The starting design was a 63-residue minibinder modelled against a YCII-related domain-containing protein from Bacteroidota.

Target sequence: MTQYLVTGTDFTTEGALDHRMAIRPQHIDMMKNLKESGNFLLGGAFLDEQGIMRGSSLVLQFETESDLQKWMSEEPYILNKVWETVDVKQYKIAQI

Starting binder sequence: SMPPRITLTRDPDDPDRVTLRLELGDFVMSVTIQLDPGDAPRDIRGTRELLERVAARIIAKKQ

The two are predicted to dock like this:
């Protein structure tokens, strides 16, 4: 499988956290499905100085580029504009 | 709202590493790919089509 580092940064507008929290159940359901399929390795939220979620970092893996494309086209945080910016790079977890 | 715009940039230190960037209003999505020697047009086209599909789904969901 090919590993990808996905970094999403939330909007900085008022209500961004409330919007993230409203969509989060759909995002978590997708992450659980990816985990069941072996496609989810690690994920978490970036926190600001007040401990408030402001973005996400995910390490995902897929057998094919087509599988990656399907996920990107369906990700609730992308489709519902929770993330303002999204960066996707091929990645290699260090073995330590 | 602004129409989607997709641009391609090349890593100055790696000629086989490119980034396609989607801009849709204030939303930005970047996908960085390592090109397969001899099939760079297919790799770029596939990623562009992905970004177009993402943009279309975001636009449809705003409705």

The binder's third strand paired with a target strand, with Val28, Ser30 and Thr32 forming backbone hydrogen bonds to target Glu84, Val86 and Val88. Binder Met29 lay against target Met72, Ile78 and Val86, while the binder's helix covered the surface from Gln69 to Lys81. Binder Asp26, Asp43 and Lys62 sat near target residues of the same charge: Glu84, Glu65 and Lys81, respectively. All structures and binding effects described here, however reasonable, were computed rather than measured. Each variant was built on, and compared with, the best design up to that point, the incumbent.

D43Q increased predicted affinity by a large margin. Asp43, on the binder's helix, had placed a negative charge near target Glu65. The neutral glutamine made no persistent contact in this model, so the gain probably came from relief of repulsion. This variant became the incumbent.

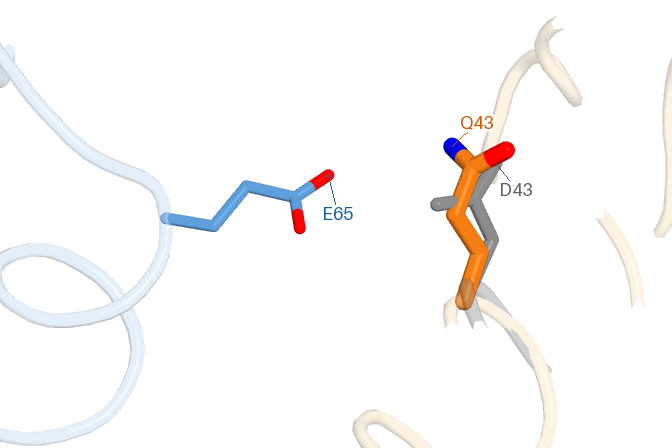
D43Q beside target Glu65, with the old side chain in gray, the new one in orange and the target in blue. Each close-up shows one of several predicted models, with close polar atoms joined by dashes; the discussion ignores those that don't recur across predictions.

With K61R/K62Q, predicted affinity was higher. Near the end of the binder's helix, Lys61 had rested on target Leu79 and Asn80, whereas Arg61 rested on Leu79 alone. Lys62 had no lasting contact in the incumbent, and Gln62 only grazed target Lys81. Removing a positive charge near that lysine may have helped, but neither edit was tested alone. Both were carried forward.

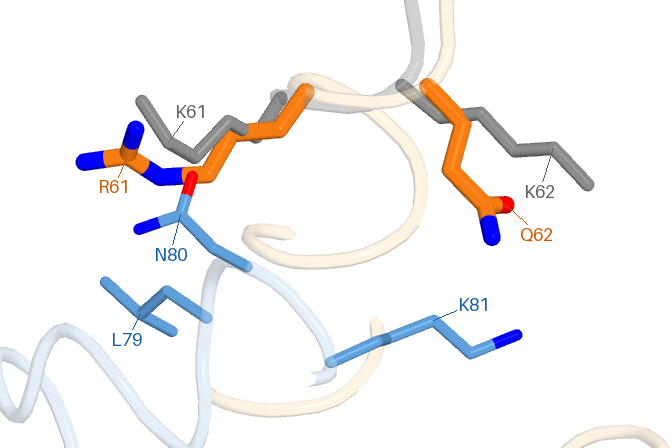
K61R/K62Q with target Leu79, Asn80 and Lys81.

T47R decreased predicted affinity. The binder's helical Thr47 had only brushed target Glu65 and Gln69, while arginine lay against Glu65 and formed a salt bridge with it. These contacts did not explain the loss, although an exposed ion pair may not repay the cost of ordering and desolvating a long side chain. Thr47 was retained.

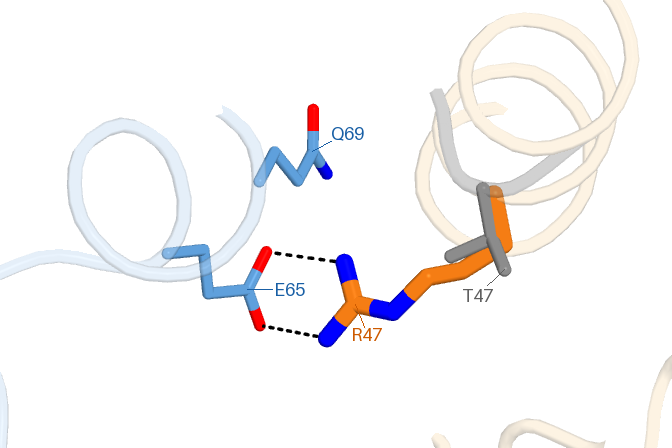
T47R with target Glu65 and Gln69.

For L50A, predicted affinity increased. Leu50 on the binder's helix had contacted target Gln69, Met72 and Ser73, and alanine reached only Gln69. Elsewhere, binder Val31 gained contact with target Val88, binder Gln43 hydrogen-bonded to target Glu65, and binder Asp26 no longer sat close to target Glu84. The smaller side chain plausibly let the surrounding interface settle into a better fit. L50A joined the incumbent.

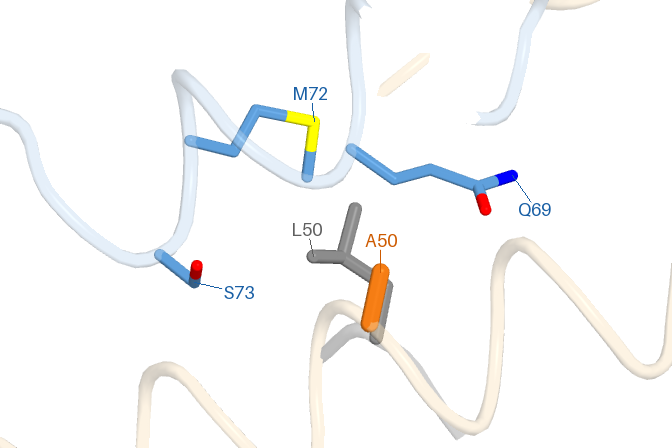
L50A with target Gln69, Met72 and Ser73.

S30W/R57N left predicted affinity about the same. On the binder's strand, Trp30 preserved the backbone pairing and added contact with target Thr85. On its helix, Asn57 kept arginine's contact with target Leu79 and its hydrogen bond to the Ser73 backbone, but lost the other Ser73 interactions. The edits may have offset each other or both mattered little, and neither was kept.

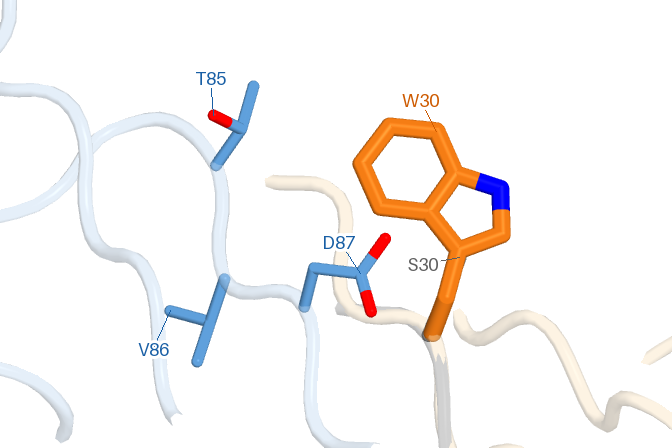
S30W with target Thr85, Val86 and Asp87.

Predicted affinity was far lower with M29Y. Binder Met29 had reached from the pairing strand into the hydrophobic patch formed by target Met72, Ile78 and Val86. The variant could not be placed reliably on the target, so its contacts were unknown. A rigid ring with a polar tip probably did not fit where flexible methionine had, and Met29 stayed.

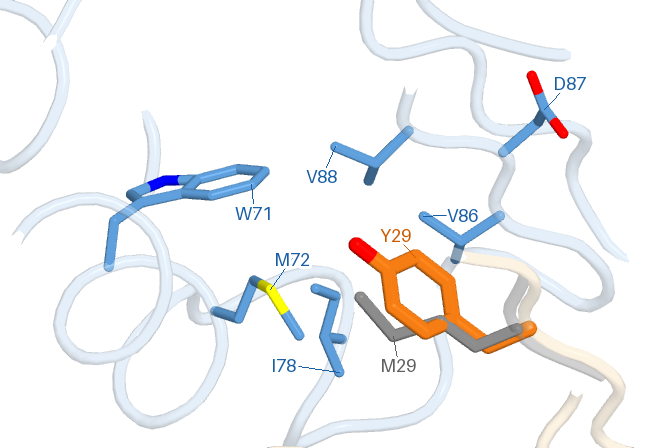
M29Y superimposed on the incumbent's pose, with target Trp71, Met72, Ile78 and Val86 to Val88.

V28T/T47N produced no appreciable change in predicted affinity. Binder Thr28 made the same backbone hydrogen bonds to target Glu84 and Val86 as valine had. Binder Asn47 replaced a marginal contact with hydrogen bonds to target Glu65 and Gln69, which may have been worth little more than the bonds to water they displaced. The incumbent stood.

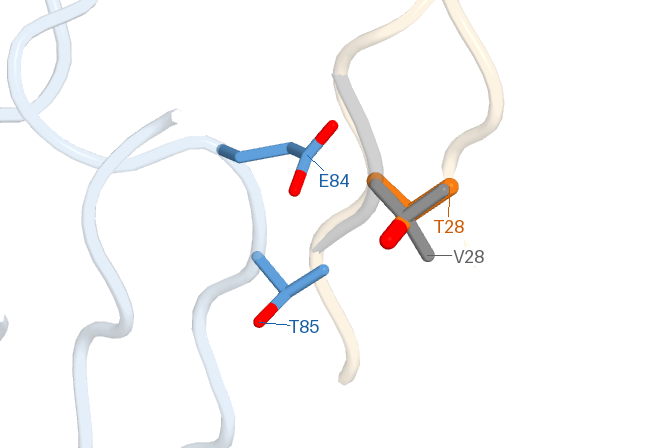
V28T with target Glu84 and Thr85.

D26E/A50I caused a large decrease in predicted affinity. In the incumbent, binder loop residue Asp26 lay against target Phe11 and formed a salt bridge with Lys81; Glu26 lost both contacts and approached the negative target Glu84. Binder Ile50 added contact with target Met72, but binder Leu51 lost its own, and Gln43 parted from target Glu65. Repulsion and crowding were both plausible causes, and the pair was discarded without their effects being separated.

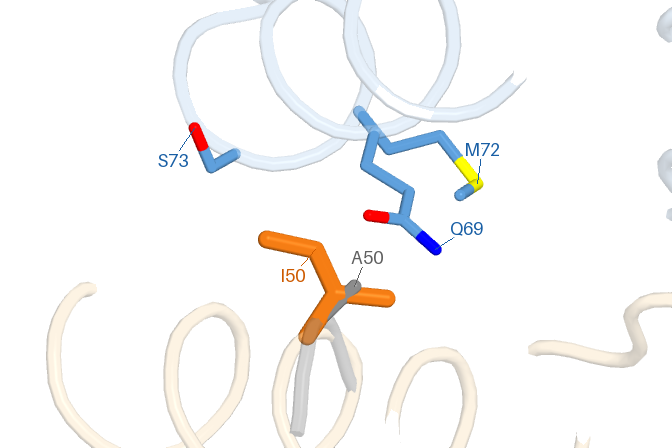
A50I with target Gln69, Met72 and Ser73.

With D26N, predicted affinity was essentially unchanged. The binder's loop gave up its salt bridge to target Lys81, and asparagine only skimmed target Phe11 and Glu84, while binder Phe27 regained contact with Glu84. The salt bridge therefore appeared dispensable. The edit was not adopted.

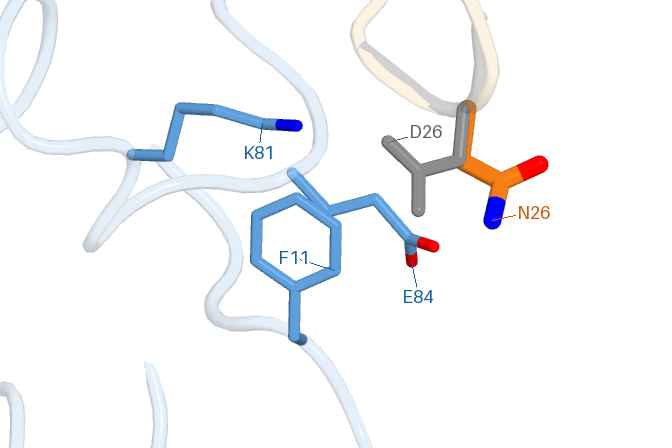
D26N with target Phe11, Lys81 and Glu84.

V28T/V31I roughly matched the incumbent in predicted affinity and was set aside. On the binder's strand, Thr28 maintained the backbone pairing, and Ile31 touched target Met72 and Val88 just as valine had. The extra methyl group seemed to be accommodated without finding a new partner.

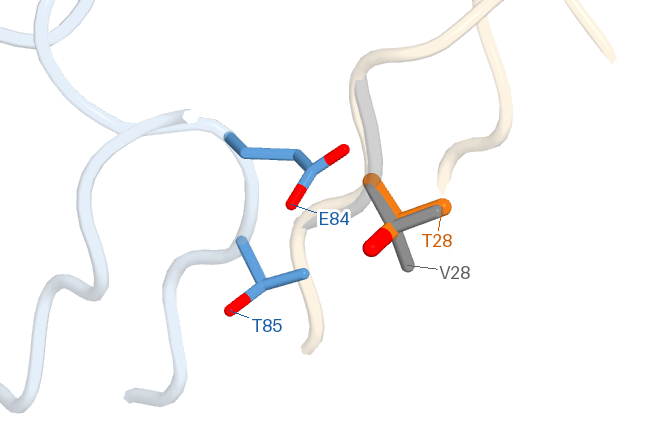
The V28T edit of V28T/V31I, with target Glu84 and Thr85.

After T47A/R48I, predicted affinity remained about level. On the binder's helix, position 47 made only glancing contact with target Gln69 as either threonine or alanine, and position 48 had no stable target contact before or after. Both seemed peripheral to the interface, and neither edit was retained.

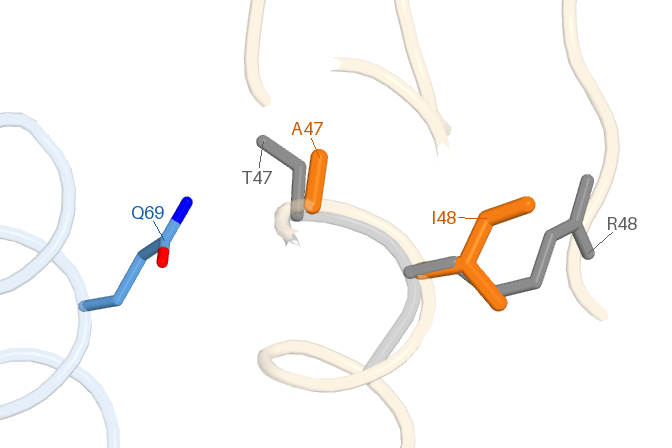
T47A/R48I with target Gln69.

D26R had little effect on predicted affinity. The binder's loop still contacted target Phe11, but its salt bridge switched from target Lys81 to Glu84. Having both charges within reach may explain why this site tolerated a charge reversal. Asp26 remained in the incumbent.

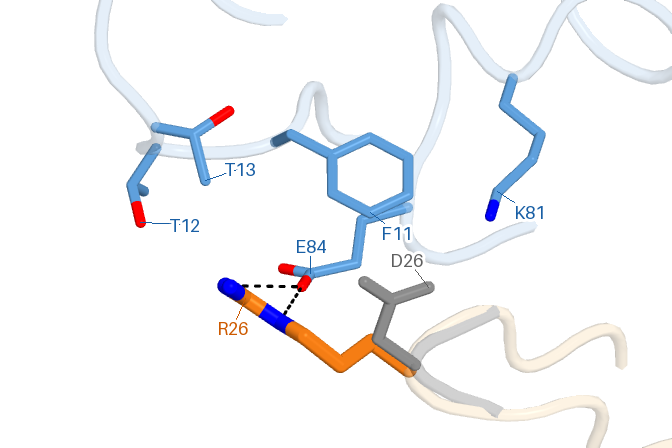
D26R with target Phe11, Thr12, Thr13, Lys81 and Glu84.

With T47I, predicted affinity held steady. Like threonine, binder Ile47 scarcely reached target Gln69, so the more hydrophobic side chain apparently had little to bury against. An added backbone hydrogen bond between binder Thr32 and target Gln90 brought no evident benefit, and the edit was dropped.

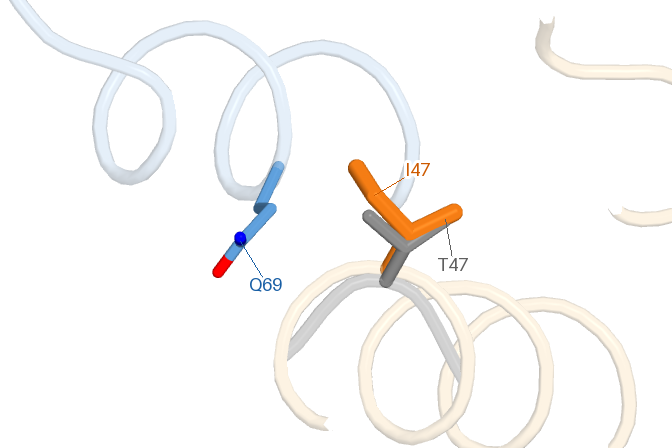
T47I with target Gln69.

V28T/R61L gave much the same predicted affinity as the incumbent. Binder Thr28 again preserved the strand pairing. On the binder's helix, Leu61 kept arginine's contact with target Leu79 but lost its hydrogen bond to Asn80, and binder Arg57 lost a hydrogen bond to target Ser73. These polar contacts seemed to contribute little, and neither edit was taken up.

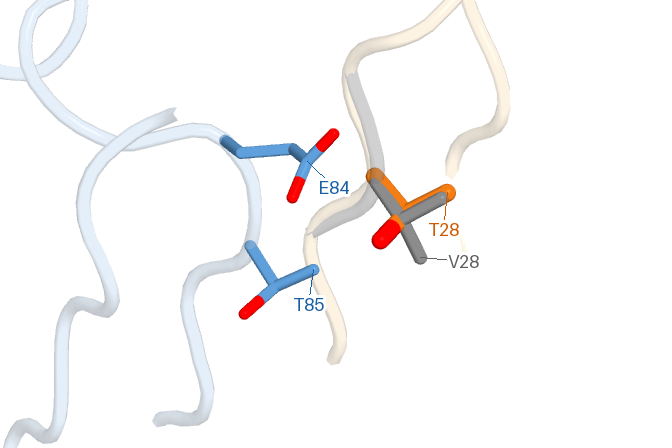
The V28T edit of V28T/R61L, with target Glu84 and Thr85.

S30T made no clear difference to predicted affinity. Binder Thr30 kept serine's backbone pairing with target Val86 and Val88 and added hydrogen bonds to the Val86 backbone and to Asp87. Competition from water may have limited their value. The incumbent kept Ser30.

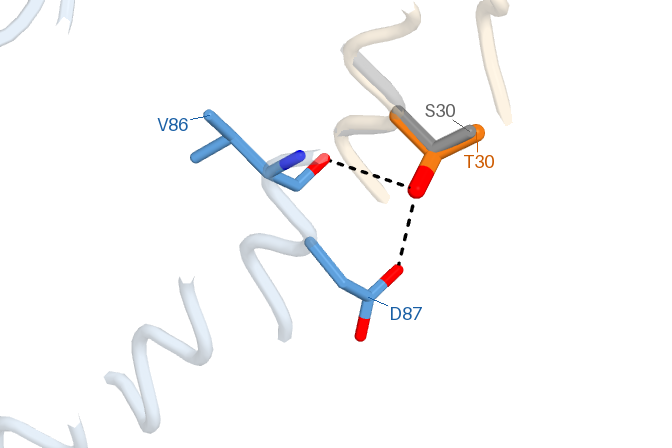
S30T with target Val86 and Asp87.

For V28Q, predicted affinity was comparable to that of the incumbent, which stayed in place. Binder Gln28 reproduced valine's hydrogen bonds to target Glu84 and Val86. These bonds ran between backbones, which probably explained why the side chain mattered so little.

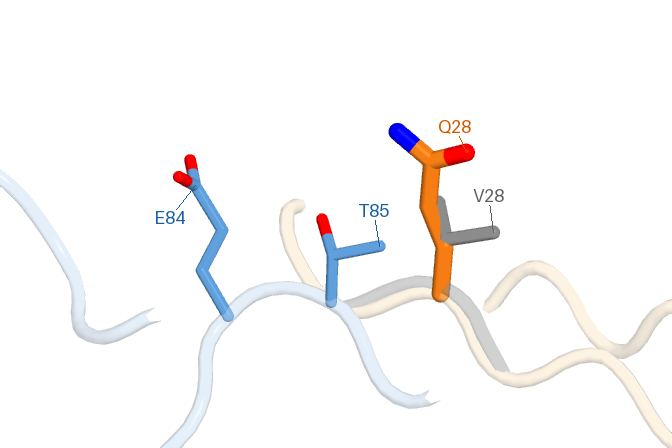
V28Q with target Glu84 and Thr85.

I58K/Q62S lowered predicted affinity. Ile58 on the binder's helix had nestled against target Leu79 and Lys81; lysine kept the Leu79 contact and hydrogen-bonded to the target Ile78 backbone, but lost Lys81. Binder Ser62 gave up glutamine's faint contact with the same lysine. Putting a positive charge on a nonpolar surface near Lys81 was a likely cost, although no variant isolated it. Both edits were rejected.

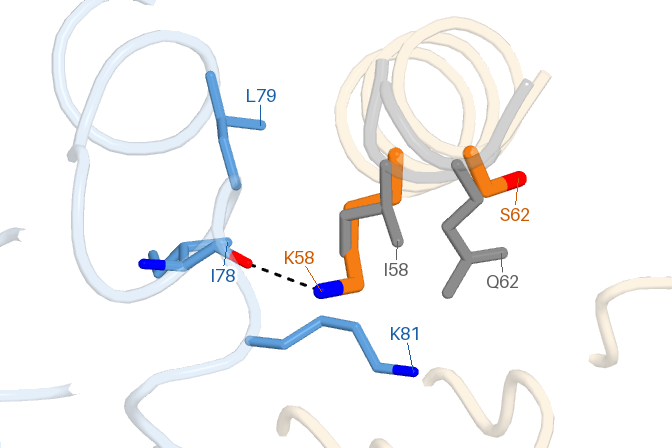
I58K/Q62S with target Ile78, Leu79 and Lys81.

R61L on its own left predicted affinity largely unaltered. Binder Leu61 still lay against target Leu79 but could not hydrogen-bond to Asn80, while binder Ile58 gained contact with target Ile78. Nonpolar contact with Leu79, which either leucine or the stem of arginine could supply, appeared sufficient here. Arg61 was retained.

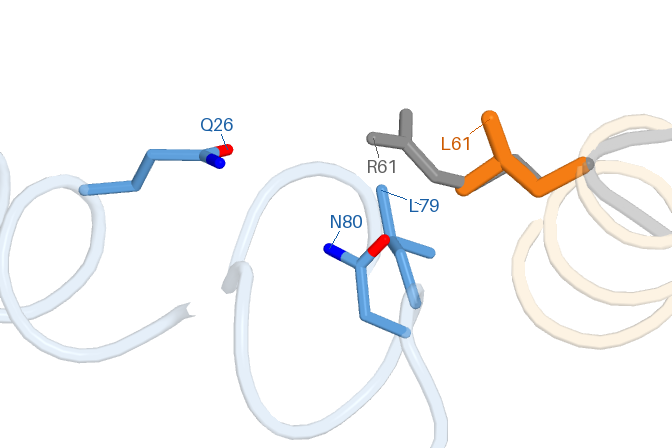
R61L with target Gln26, Leu79 and Asn80.

With A50K, predicted affinity decreased. Where the binder's helical Ala50 had touched only target Gln69, lysine also reached Glu65, Leu68 and Met72 and formed a salt bridge with Glu65. However, binder Val31 lost contact with target Met72 and Val88, and binder Gln43 lost its hydrogen bond to Glu65. The long side chain probably made its contacts at the expense of its neighbors' fit, and Ala50 stayed.

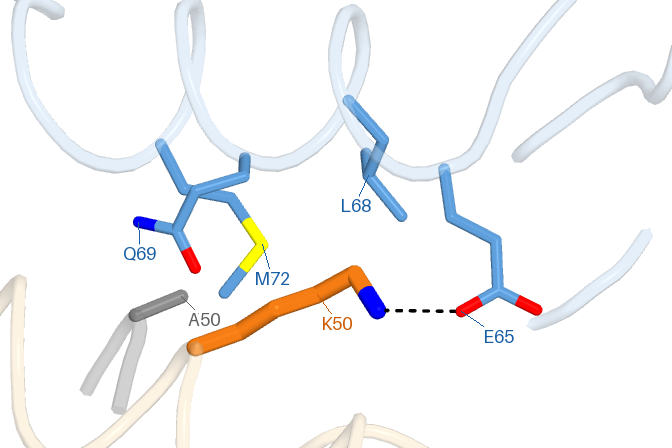
A50K with target Glu65, Leu68, Gln69 and Met72.

The best design overall was D43Q/L50A/K61R/K62Q, which had a confidently modelled interface and far higher predicted affinity than the starting design.

Final binder sequence: SMPPRITLTRDPDDPDRVTLRLELGDFVMSVTIQLDPGDAPRQIRGTREALERVAARIIARQQ

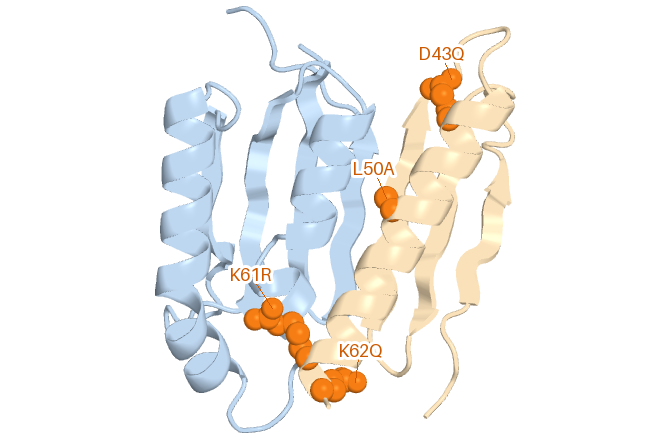
The final complex, with the target in pale blue, the binder in pale orange and the side chains that differ from the start as orange spheres.

Taken together, the predictions favored a binder that paired a strand with target Glu84 to Val88 and covered the adjoining hydrophobic surface. Binder positions 28, 30 and 32 supplied the backbone hydrogen bonds, and the first two accepted varied side chains. Position 29 favored flexible, nonpolar methionine against target Met72, Ile78 and Val86, with tyrosine strongly disfavored, while position 31 appeared to accept valine or isoleucine. Along the binder's helix, Leu51 and Val54 covered target Met72, and Arg57, Ile58 and Arg61 gathered around target Leu79. Position 58 was probably best kept nonpolar, whereas arginine and leucine served about equally at 61.

The predictions also favored a neutral residue at binder position 43 and a small one at 50, with weaker evidence for a neutral residue at 62. The features to avoid were like charges close to target Glu65 and probably Glu84 and Lys81, bulk at position 50, and arginine at the otherwise tolerant position 47. Extra salt bridges and hydrogen bonds did not reliably raise predicted affinity, which appeared to depend more on relieving repulsion and leaving the hydrophobic contacts room to form.